# A nanobody against a Pseudomonadaceae ABM domain protein

The target is an ABM domain-containing protein from Pseudomonadaceae, and the binder is a 126-residue nanobody (VHH). Nothing here has been tested at the bench: structures and binding effects alike are computed.

Target sequence: MSIALFATLSPLPEHREVVLQALEALVQGTRNEPGNLRYDLYAGDDGSLQLHELYRDQAAIDAHRASPHYLAFREAAVAGGWMAAPTQVVQAVPVNVAQG

Starting design: EVQLQASGGGLVQAGGSLRLSCAASGRTFGLNVMAWFRQAPGKEREFVTAISLRSGVTSYTDSVKGRFTISRDNAKNTVYLEMNSLKPEDTAVYYCATDFFDPVSAARLYDFDLYWGQGTQVTVSS

Structure prediction before any mutation:
């Protein structure tokens, strides 16, 4: 069954804008994955960036984690020193989820 | 704690082939993705190909599709990159990288860091 991921990115304040810009490519690439059902990006009022992700199954998550757009983003984030802390991810199953 | 050993680089003429390998040792429990990146002189490091060690799903950057093939041997914690029909633009230092998944269903922290091996030089002469 589908699997949700809730990811919290913690960019350094001086890098927040460049991370938002880089995330545009990541969002568009991820939404083109056959197994991705949702990839919504939110700006937290605490400076965090929040992703709500939904995938068809674990194989779809594996494909996302092996994708060019995901790995390019990770390489850029490390090379640029963009993040203040590791990304936190909670994996969840749908219980009551709206369409769209 | 994971150590990656990339090997198999060398000098080859255009149209030729090379096979790279990347072997993981040390902390190898929970390896998730093995990927190849490359960096040409004066350029930023770029993604080349990756394979999921969990499912075997592969991905390739467009410029290498049809010419490069990634494969895995999970028993040896090793991936191979077969590079065929090499072009001078493939000249670069090739780096392998890996990450981990948490086998516990409630994974709480994902390290954004990729764990990198030393590079291996590929030089394609015209």
């Amino acid at each position: 069954m589908s699997i949700a991921l809730f990811a919290t990115l913690s960019p350094l304040p001086e890098h927040r804008e460049v991370v938002l810009q880089a995330l545009e490519a990541l969002v568009q690439g991820t939404r083109n994955e056959p197994g991705n059902l949702r990839y919504d990006l939110y700006a937290g009022d605490d400076g965090s960036l929040q992703l709500h992700e939904l995938y068809r199954d674990q194989a779809a998550i594996d494909a996302h984690r092996a994708s060019p757009h995901y790995l390019a983003f990770r390489e850029a984030a490390v090379a640029g020193g963009w993040m203040a802390a590791p990304t936190q991810v909670v994996q969840a199953v749908p219980v009551n989820v709206a369409q769209g | 704690e994971v150590q990656l050993q990339a090997s198999g680089g060398g000098l080859v003429q255009a149209g030729g082939s090379l096979r790279l390998s990347c072997a993981a040792s040390g902390r190898t429990f929970g390896l998730n993705v093995m990927a190849w990146f490359r960096q040409a002189p004066g350029k930023e490091r770029e993604f080349v190909t990756a394979i999921s060690l969990r499912s075997g799903v592969t991905s390739y950057t467009d410029s290498v599709k049809g010419r490069f093939t990634i494969s895995r041997d999970n028993a040896k914690n090793t991936v191979y990159l077969e590079m065929n029909s090499l072009k001078p633009e493939d000249t670069a230092v090739y780096y392998c990288a890996t990450d981990f998944f948490d086998p516990v269903s409630a994974a709480r922290l994902y390290d954004f860091d990729l764990y990198w091996g030393q590079g291996t030089q590929v030089t394609v002469s015209s």

Numbering runs sequentially along each chain and follows no antibody scheme. The starting design lies across two target helices and reaches a neighbouring strand. On the first helix, CDR2 residue R54 forms a salt bridge with the target's D62, while the binder's V57 and V33 rest on A63 and A66, respectively. Framework residues F37, R45, F47 and W116 cover the target's P68, L71 and E75 on the second helix. In CDR3, D99 pairs with the target's R74, F112 lies among the target's L9, F73, R74, M83 and T87, and R108 and Y110 make backbone hydrogen bonds at the strand edge.

Each design is compared with its parent, the best design up to that point. All mutations are in the binder.

## The CDR loops over the target's helices

Design 1 introduces P103L in CDR3, where the proline has no lasting contact with the target. The mutation is predicted to be strongly deleterious, and the binder no longer docks in a reliable position. Lost contacts cannot explain this. Proline restricts the backbone, so it may help hold the long loop in shape.

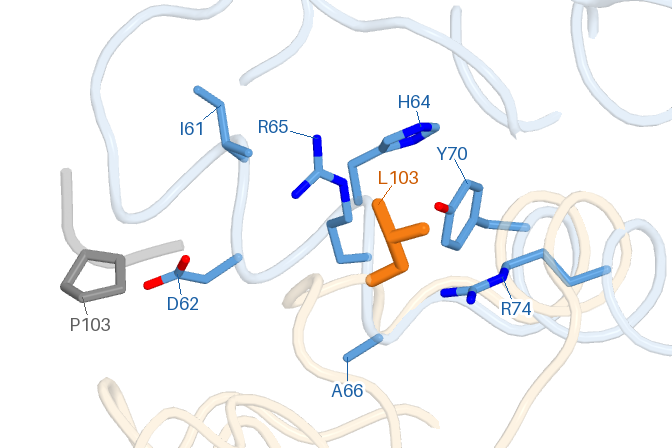
P103L overlaid on the parent's pose near the target's R65, Y70 and R74, with the old side chain gray, the new one orange and target residues blue. Dashes in these pictures mark polar contacts in a single prediction; the text counts only contacts that most of the models share.

In design 2, A35F enlarges a CDR1 alanine that only grazes the target's L71. The predicted effect is strongly negative. No dependable complex emerges, plausibly because a phenyl ring cannot fit where a methyl group already reaches the target.

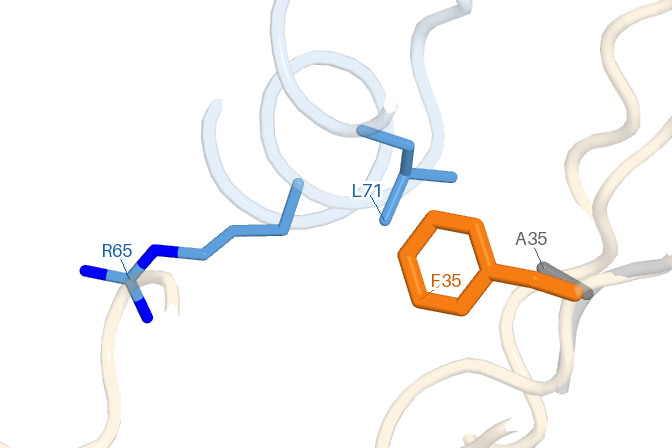
A35F overlaid on the parent's pose, with the target's R65 and L71.

Design 3 combines V33G, V57P and D111K. The valines rest on the target's A66 and A63, and D111 has a backbone-mediated hydrogen bond with the target's R74. Together the mutations are predicted to be highly deleterious, leaving the placement uncertain. Removing a packing side chain, constraining CDR2 and putting a positive charge near an arginine could each contribute.

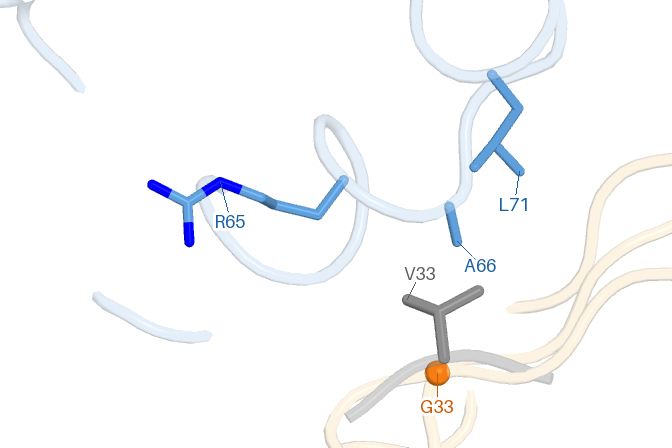
V33G overlaid on the parent's pose, with the target's R65, A66 and L71.

A107G, Y110W and L114A, all in CDR3, make up design 4. Y110 hydrogen bonds to the target's R65, lies against R65 and V89, and pairs its backbone with T87. A107 brushes the target's V89, and L114 its L71 and R74. The predicted effect is negative, with no well-defined binding position. Tryptophan lacks the tyrosine hydroxyl and the other mutations remove nonpolar surface, but their effects cannot be separated.

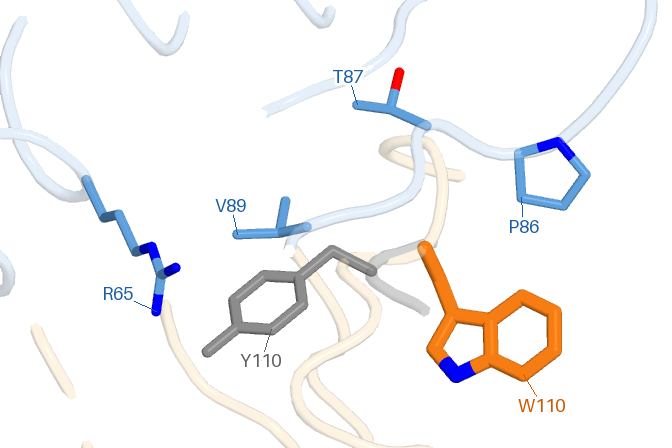
Y110W with the target's R65, P86, T87 and V89.

Design 5 carries L114D alone, at the leucine lightly touching the target's L71 and R74. This is predicted to be strongly deleterious, and the model cannot place the binder reliably. Both this design and the one containing L114A give up a large hydrophobic side chain, which suggests that the leucine supports the interface or the base of CDR3.

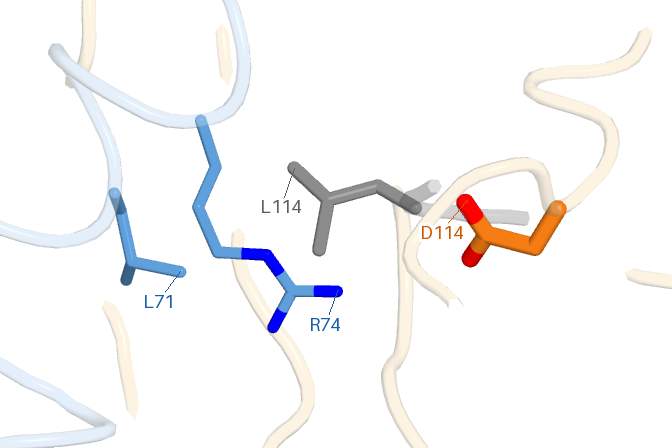
L114D overlaid on the parent's pose, with the target's L71 and R74.

## CDR1 and CDR2 along the first helix

Design 6 makes S59Q in CDR2. The serine hydrogen bonds to the backbone of the target's A66 and sits against P68. The mutation is predicted to be neutral, and the parent is kept. Glutamine bonds to the backbone of the target's A63 instead and contacts A66 and S67. Elsewhere, the binder's S55 gains a hydrogen bond to the target's D62, and F37 loses contact with the target's E75. One set of interactions seems to replace another of similar value.

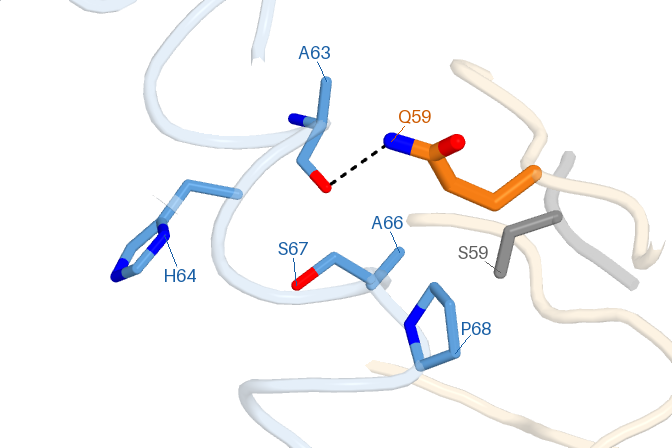
S59Q beside the target's A63, A66, S67 and P68.

S55L, in design 7, replaces a CDR2 serine that just reaches the target's D62. Its predicted effect is strongly negative, and the docking becomes uncertain. Leucine cannot offer a hydroxyl to the nearby carboxylate and may suit the loop's local geometry less well.

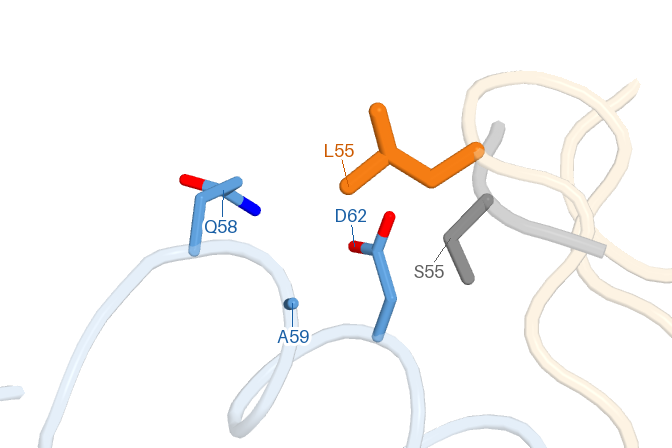
S55L with the target's Q58, A59 and D62.

Design 8 introduces N32D in CDR1, where the asparagine makes only slight contact with the target's R65. The mutation is predicted to be strongly beneficial, and this design becomes the parent. D32 forms a salt bridge with that arginine, which probably outweighs the repulsion from the target's nearby D62. The binder's S55 and V57 also settle against D62, while F112 loses its contacts with the target's F73, M83 and T87. Because aspartate and asparagine are nearly the same size, charge is the likely source of the gain.

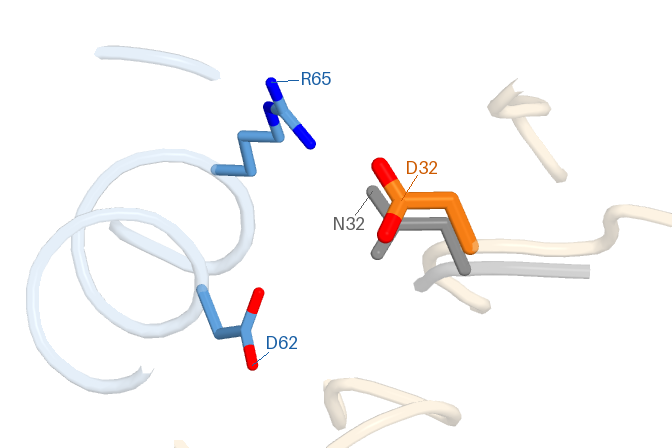
N32D with the target's D62 and R65.

Design 9 brings together S55R, R108I and D113E. In the new parent, S55 rests on the target's D62, R108 skims its T87, Q88 and V89, and D113 grazes its V78. The combination is predicted to be highly deleterious and yields no trustworthy pose. An arginine near the target's D62 might look complementary, but it does not rescue this set, and no single mutation can be blamed.

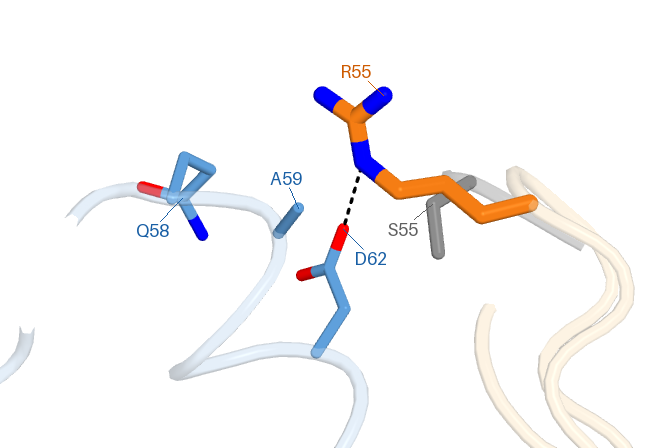
S55R with the target's Q58, A59 and D62.

Design 10 carries V33F, S55N and D113E, at residues that lie on the target's A66, lie on its D62 and brush its V78, respectively. The predicted effect is strongly negative, again without a settled binding position. Phenylalanine may crowd the helix, and asparagine may not reproduce the serine's fit, though neither is tested alone.

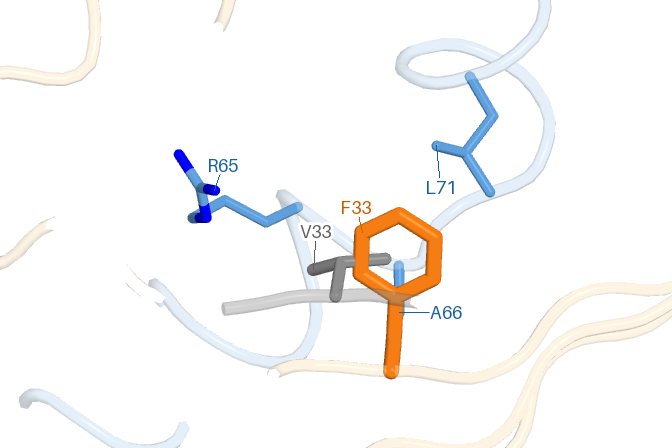
V33F with the target's R65, A66 and L71.

## CDR3 between the helices and the strand

In design 11, A50M in CDR2 accompanies F112I and D113I in CDR3. A50 sits against the target's A66, F112 against its L71 and R74, and D113 only just meets its V78. The set is predicted to be strongly deleterious, and the complex is poorly defined. Methionine may overfill the space beside the helix, or consecutive β-branched residues may distort CDR3.

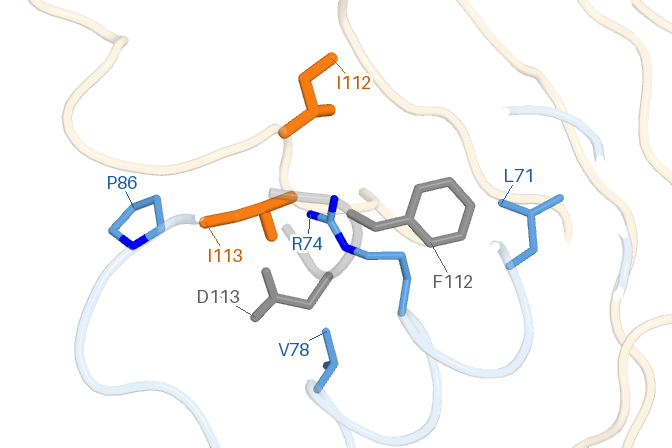
F112I and D113I overlaid on the parent's pose, with the target's L71, R74, V78 and P86.

Design 12 makes F100R, A107V and R108Y. Neither F100 nor A107 has a persistent target contact, and R108 lightly touches the target's T87, Q88 and V89. The predicted effect is positive, so all three mutations pass into the new parent. R100 makes a backbone-mediated hydrogen bond with the target's R65, V107 grazes its V89 and V90, and Y108 grazes its Q88 and V89. The binder's D99 gains a salt bridge with the target's R65, while Y110 leaves the target's V89. A CDR3 arrangement that engages R65 more fully could explain the gain, but the credit belongs to the three mutations as a group.

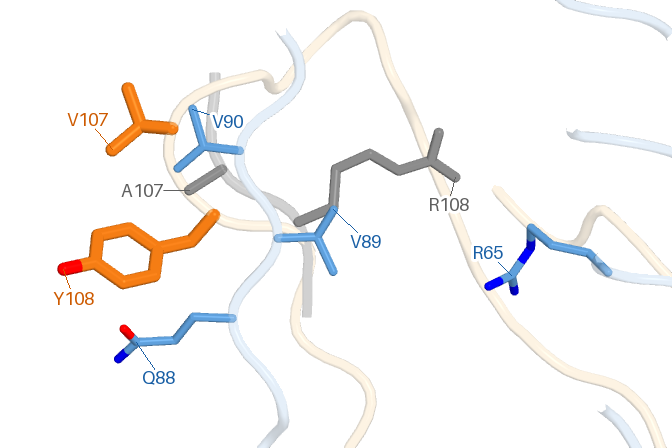
R108Y and A107V with the target's R65, Q88, V89 and V90.

Design 13 introduces F112L, replacing a ring that now has only marginal contact with the target's R74. The mutation is predicted to be strongly deleterious. Leucine lies against the target's M83, A85 and P86, and the binder's Y110 and S52 gain contacts with the target's R65 and D62, respectively. However, packing is lost between D32 and the target's R65, F37 and its L71, and R45 and its E75. The binder appears to shift, gaining local contacts at the expense of its seat on the helices.

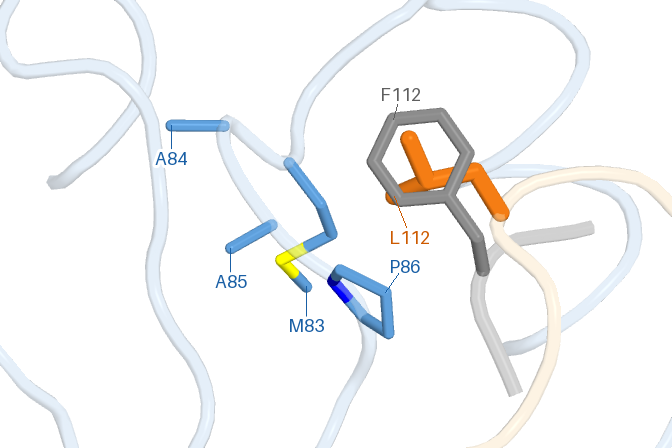
F112L beside the target's M83, A84, A85 and P86.

## The CDR2 tip and the CDR3 flank

R54S, in design 14, shortens an arginine that lies on the target's Q58 and D62 and forms a salt bridge with the latter. The predicted effect is negative. Serine keeps a hydrogen bond to that aspartate but cannot pair with its charge. The binder also loses V57 packing on the target's D62, along with D32 packing and the D99 salt bridge at the target's R65. R54 therefore seems to steady the wider charged network.

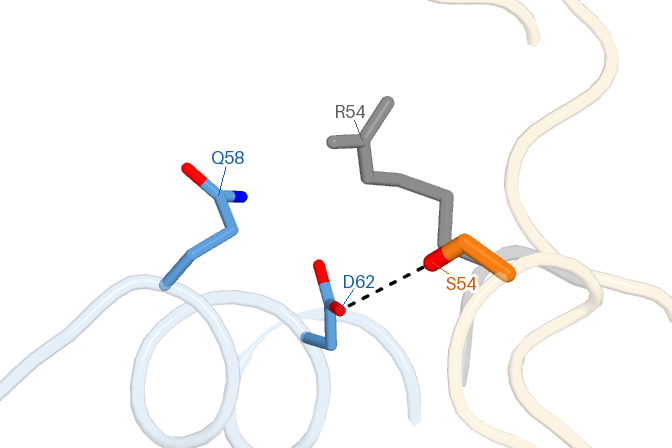
R54S with the target's Q58 and D62.

Design 15 makes F112Q, at the phenylalanine that brushes the target's R74. This is predicted to be deleterious. Glutamine hydrogen bonds to the backbone of the target's M83 and A85 and contacts A85 and P86, while the binder's Y110 engages the target's R65 and T87. Meanwhile D32, R45 and V57 lose packing on the target's R65, E75 and D62, respectively. As with leucine, reaching toward the target's P86 loop seems to loosen the hold on the helices.

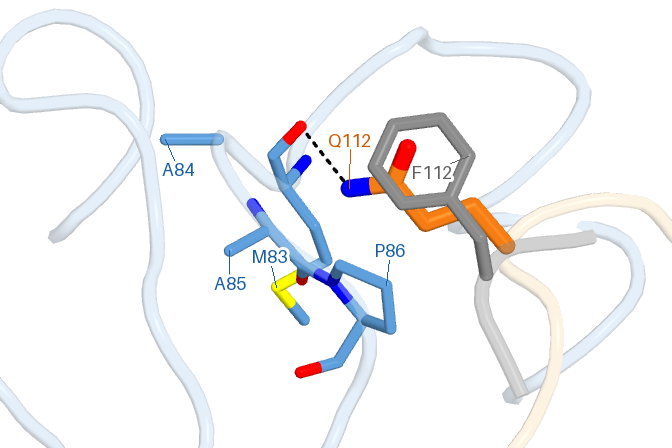
F112Q beside the target's M83, A84, A85 and P86.

Design 16 combines F29D, F112L and D113E. F29 in CDR1 has no regular target contact, F112 grazes the target's R74, and D113 grazes its R74 and V78. The predicted effect is negative. D29 stays clear of the target, E113 keeps the same light contacts, and L112 again meets the target's M83, A85 and P86. The binder's V107 gains packing on the target's V90, but D32 loses it on the target's R65, and F37 on its L71 and E75. The penalty is milder than for F112L alone, for reasons the contacts do not reveal.

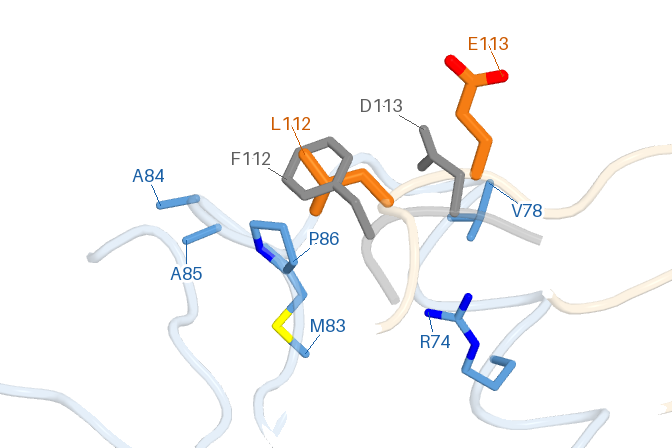
F112L and D113E with the target's R74, V78, M83, A85 and P86.

In design 17, Y108N replaces the tyrosine that skims the target's Q88 and V89. The mutation is predicted to be neutral and is not carried forward. Asparagine hydrogen bonds to the backbone of the target's V89, with no net benefit. The aromatic ring thus appears dispensable at this position.

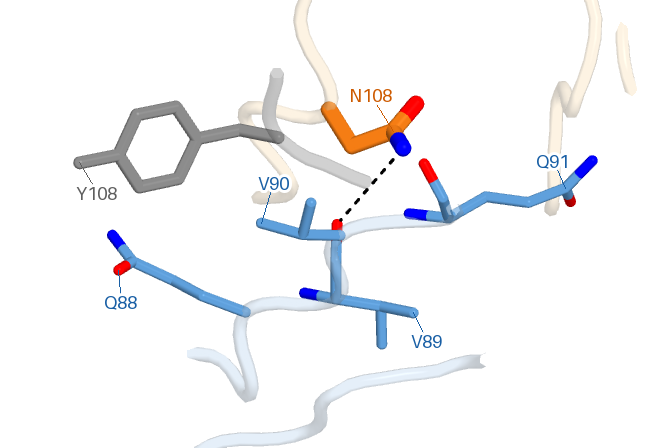
Y108N along the target's Q88, V89, V90 and Q91.

Design 18 carries D111G, F112L and D113E. All three original residues lightly touch the target's R74, and D113 also reaches its V78. The combination is predicted to be deleterious. G111 makes a backbone hydrogen bond with the target's R74, L112 rests on its M83, A85 and P86, and E113 changes little. The binder's Y110 gains contact with the target's R65 and V33 with its L71, but D32 packing and the D99 salt bridge at R65 are lost, as is R45 packing on the target's E75. This resembles the shift in the other L112 designs.

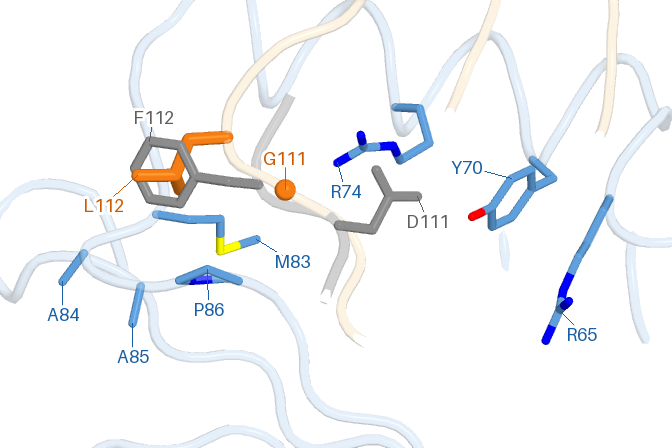
F112L and D111G with the target's R65, R74, M83, A85 and P86.

Design 19 introduces S55G, removing the side chain that rests on the target's D62. The predicted effect is strongly negative. Glycine hardly reaches that aspartate, and the neighbouring R54 loses its salt bridge to it. D32 and R45 also lose packing on the target's R65 and E75, despite new contacts from the binder's V33, S52 and Y110. Since both glycine and leucine fare badly as single mutations, excess bulk cannot be the whole explanation. Serine's small polar side chain may position the CDR2 tip.

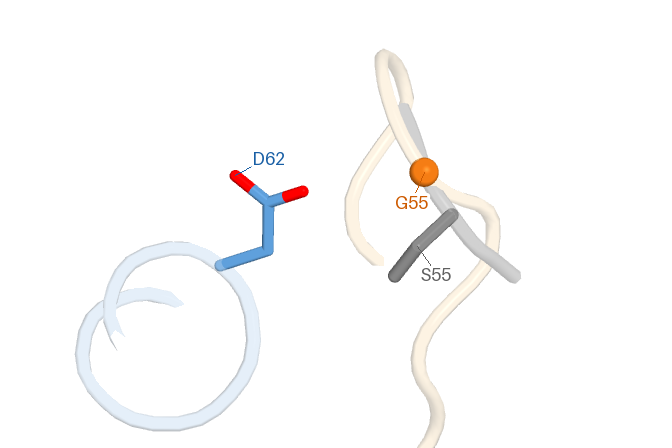
S55G with the target's D62.

## The resulting complex

The best design overall is design 12, which carries N32D, F100R, A107V and R108Y. It is predicted to bind much better than the starting design, and its interface is modelled with confidence.

Final sequence: EVQLQASGGGLVQAGGSLRLSCAASGRTFGLDVMAWFRQAPGKEREFVTAISLRSGVTSYTDSVKGRFTISRDNAKNTVYLEMNSLKPEDTAVYYCATDRFDPVSAVYLYDFDLYWGQGTQVTVSS

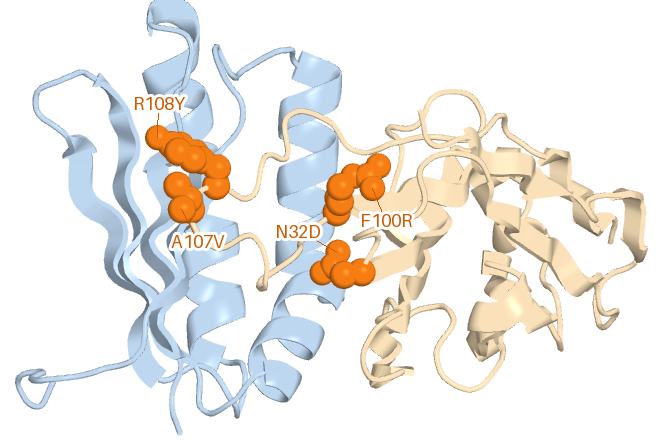
The final complex, with the target pale blue, the binder pale orange and the side chains that differ from the start shown as orange spheres.

## What the target wants from a binder

The predictions favor charge complementarity along the two helices. The target's R65 pairs with the binder's D32 and D99, and the acid at position 32 is the clearest single gain. D99 also engages the target's R74 and Y70. The target's acidic residues take arginines, with R54 on D62 and R45 on E75.

Around these pairs, the favored designs keep compact side chains at binder positions 33, 50 and 57 over the target's A63 and A66, alanine at 35, and serine at 55. The binder's F37, F47, L114 and W116 supply nonpolar cover for the second helix, and F101 lies against the target's R65 and V89. Positions 59 and 108 are more forgiving, accepting serine or glutamine and tyrosine or asparagine, respectively.

The predictions argue against a bulky ring at binder position 35, a charge in place of L114, and replacing R54 or S55. They also favor keeping P103 and F112, although neither has much direct contact in the final complex. New contacts with the target's M83–P86 segment are best avoided when they come at the cost of those with R65 and the second helix.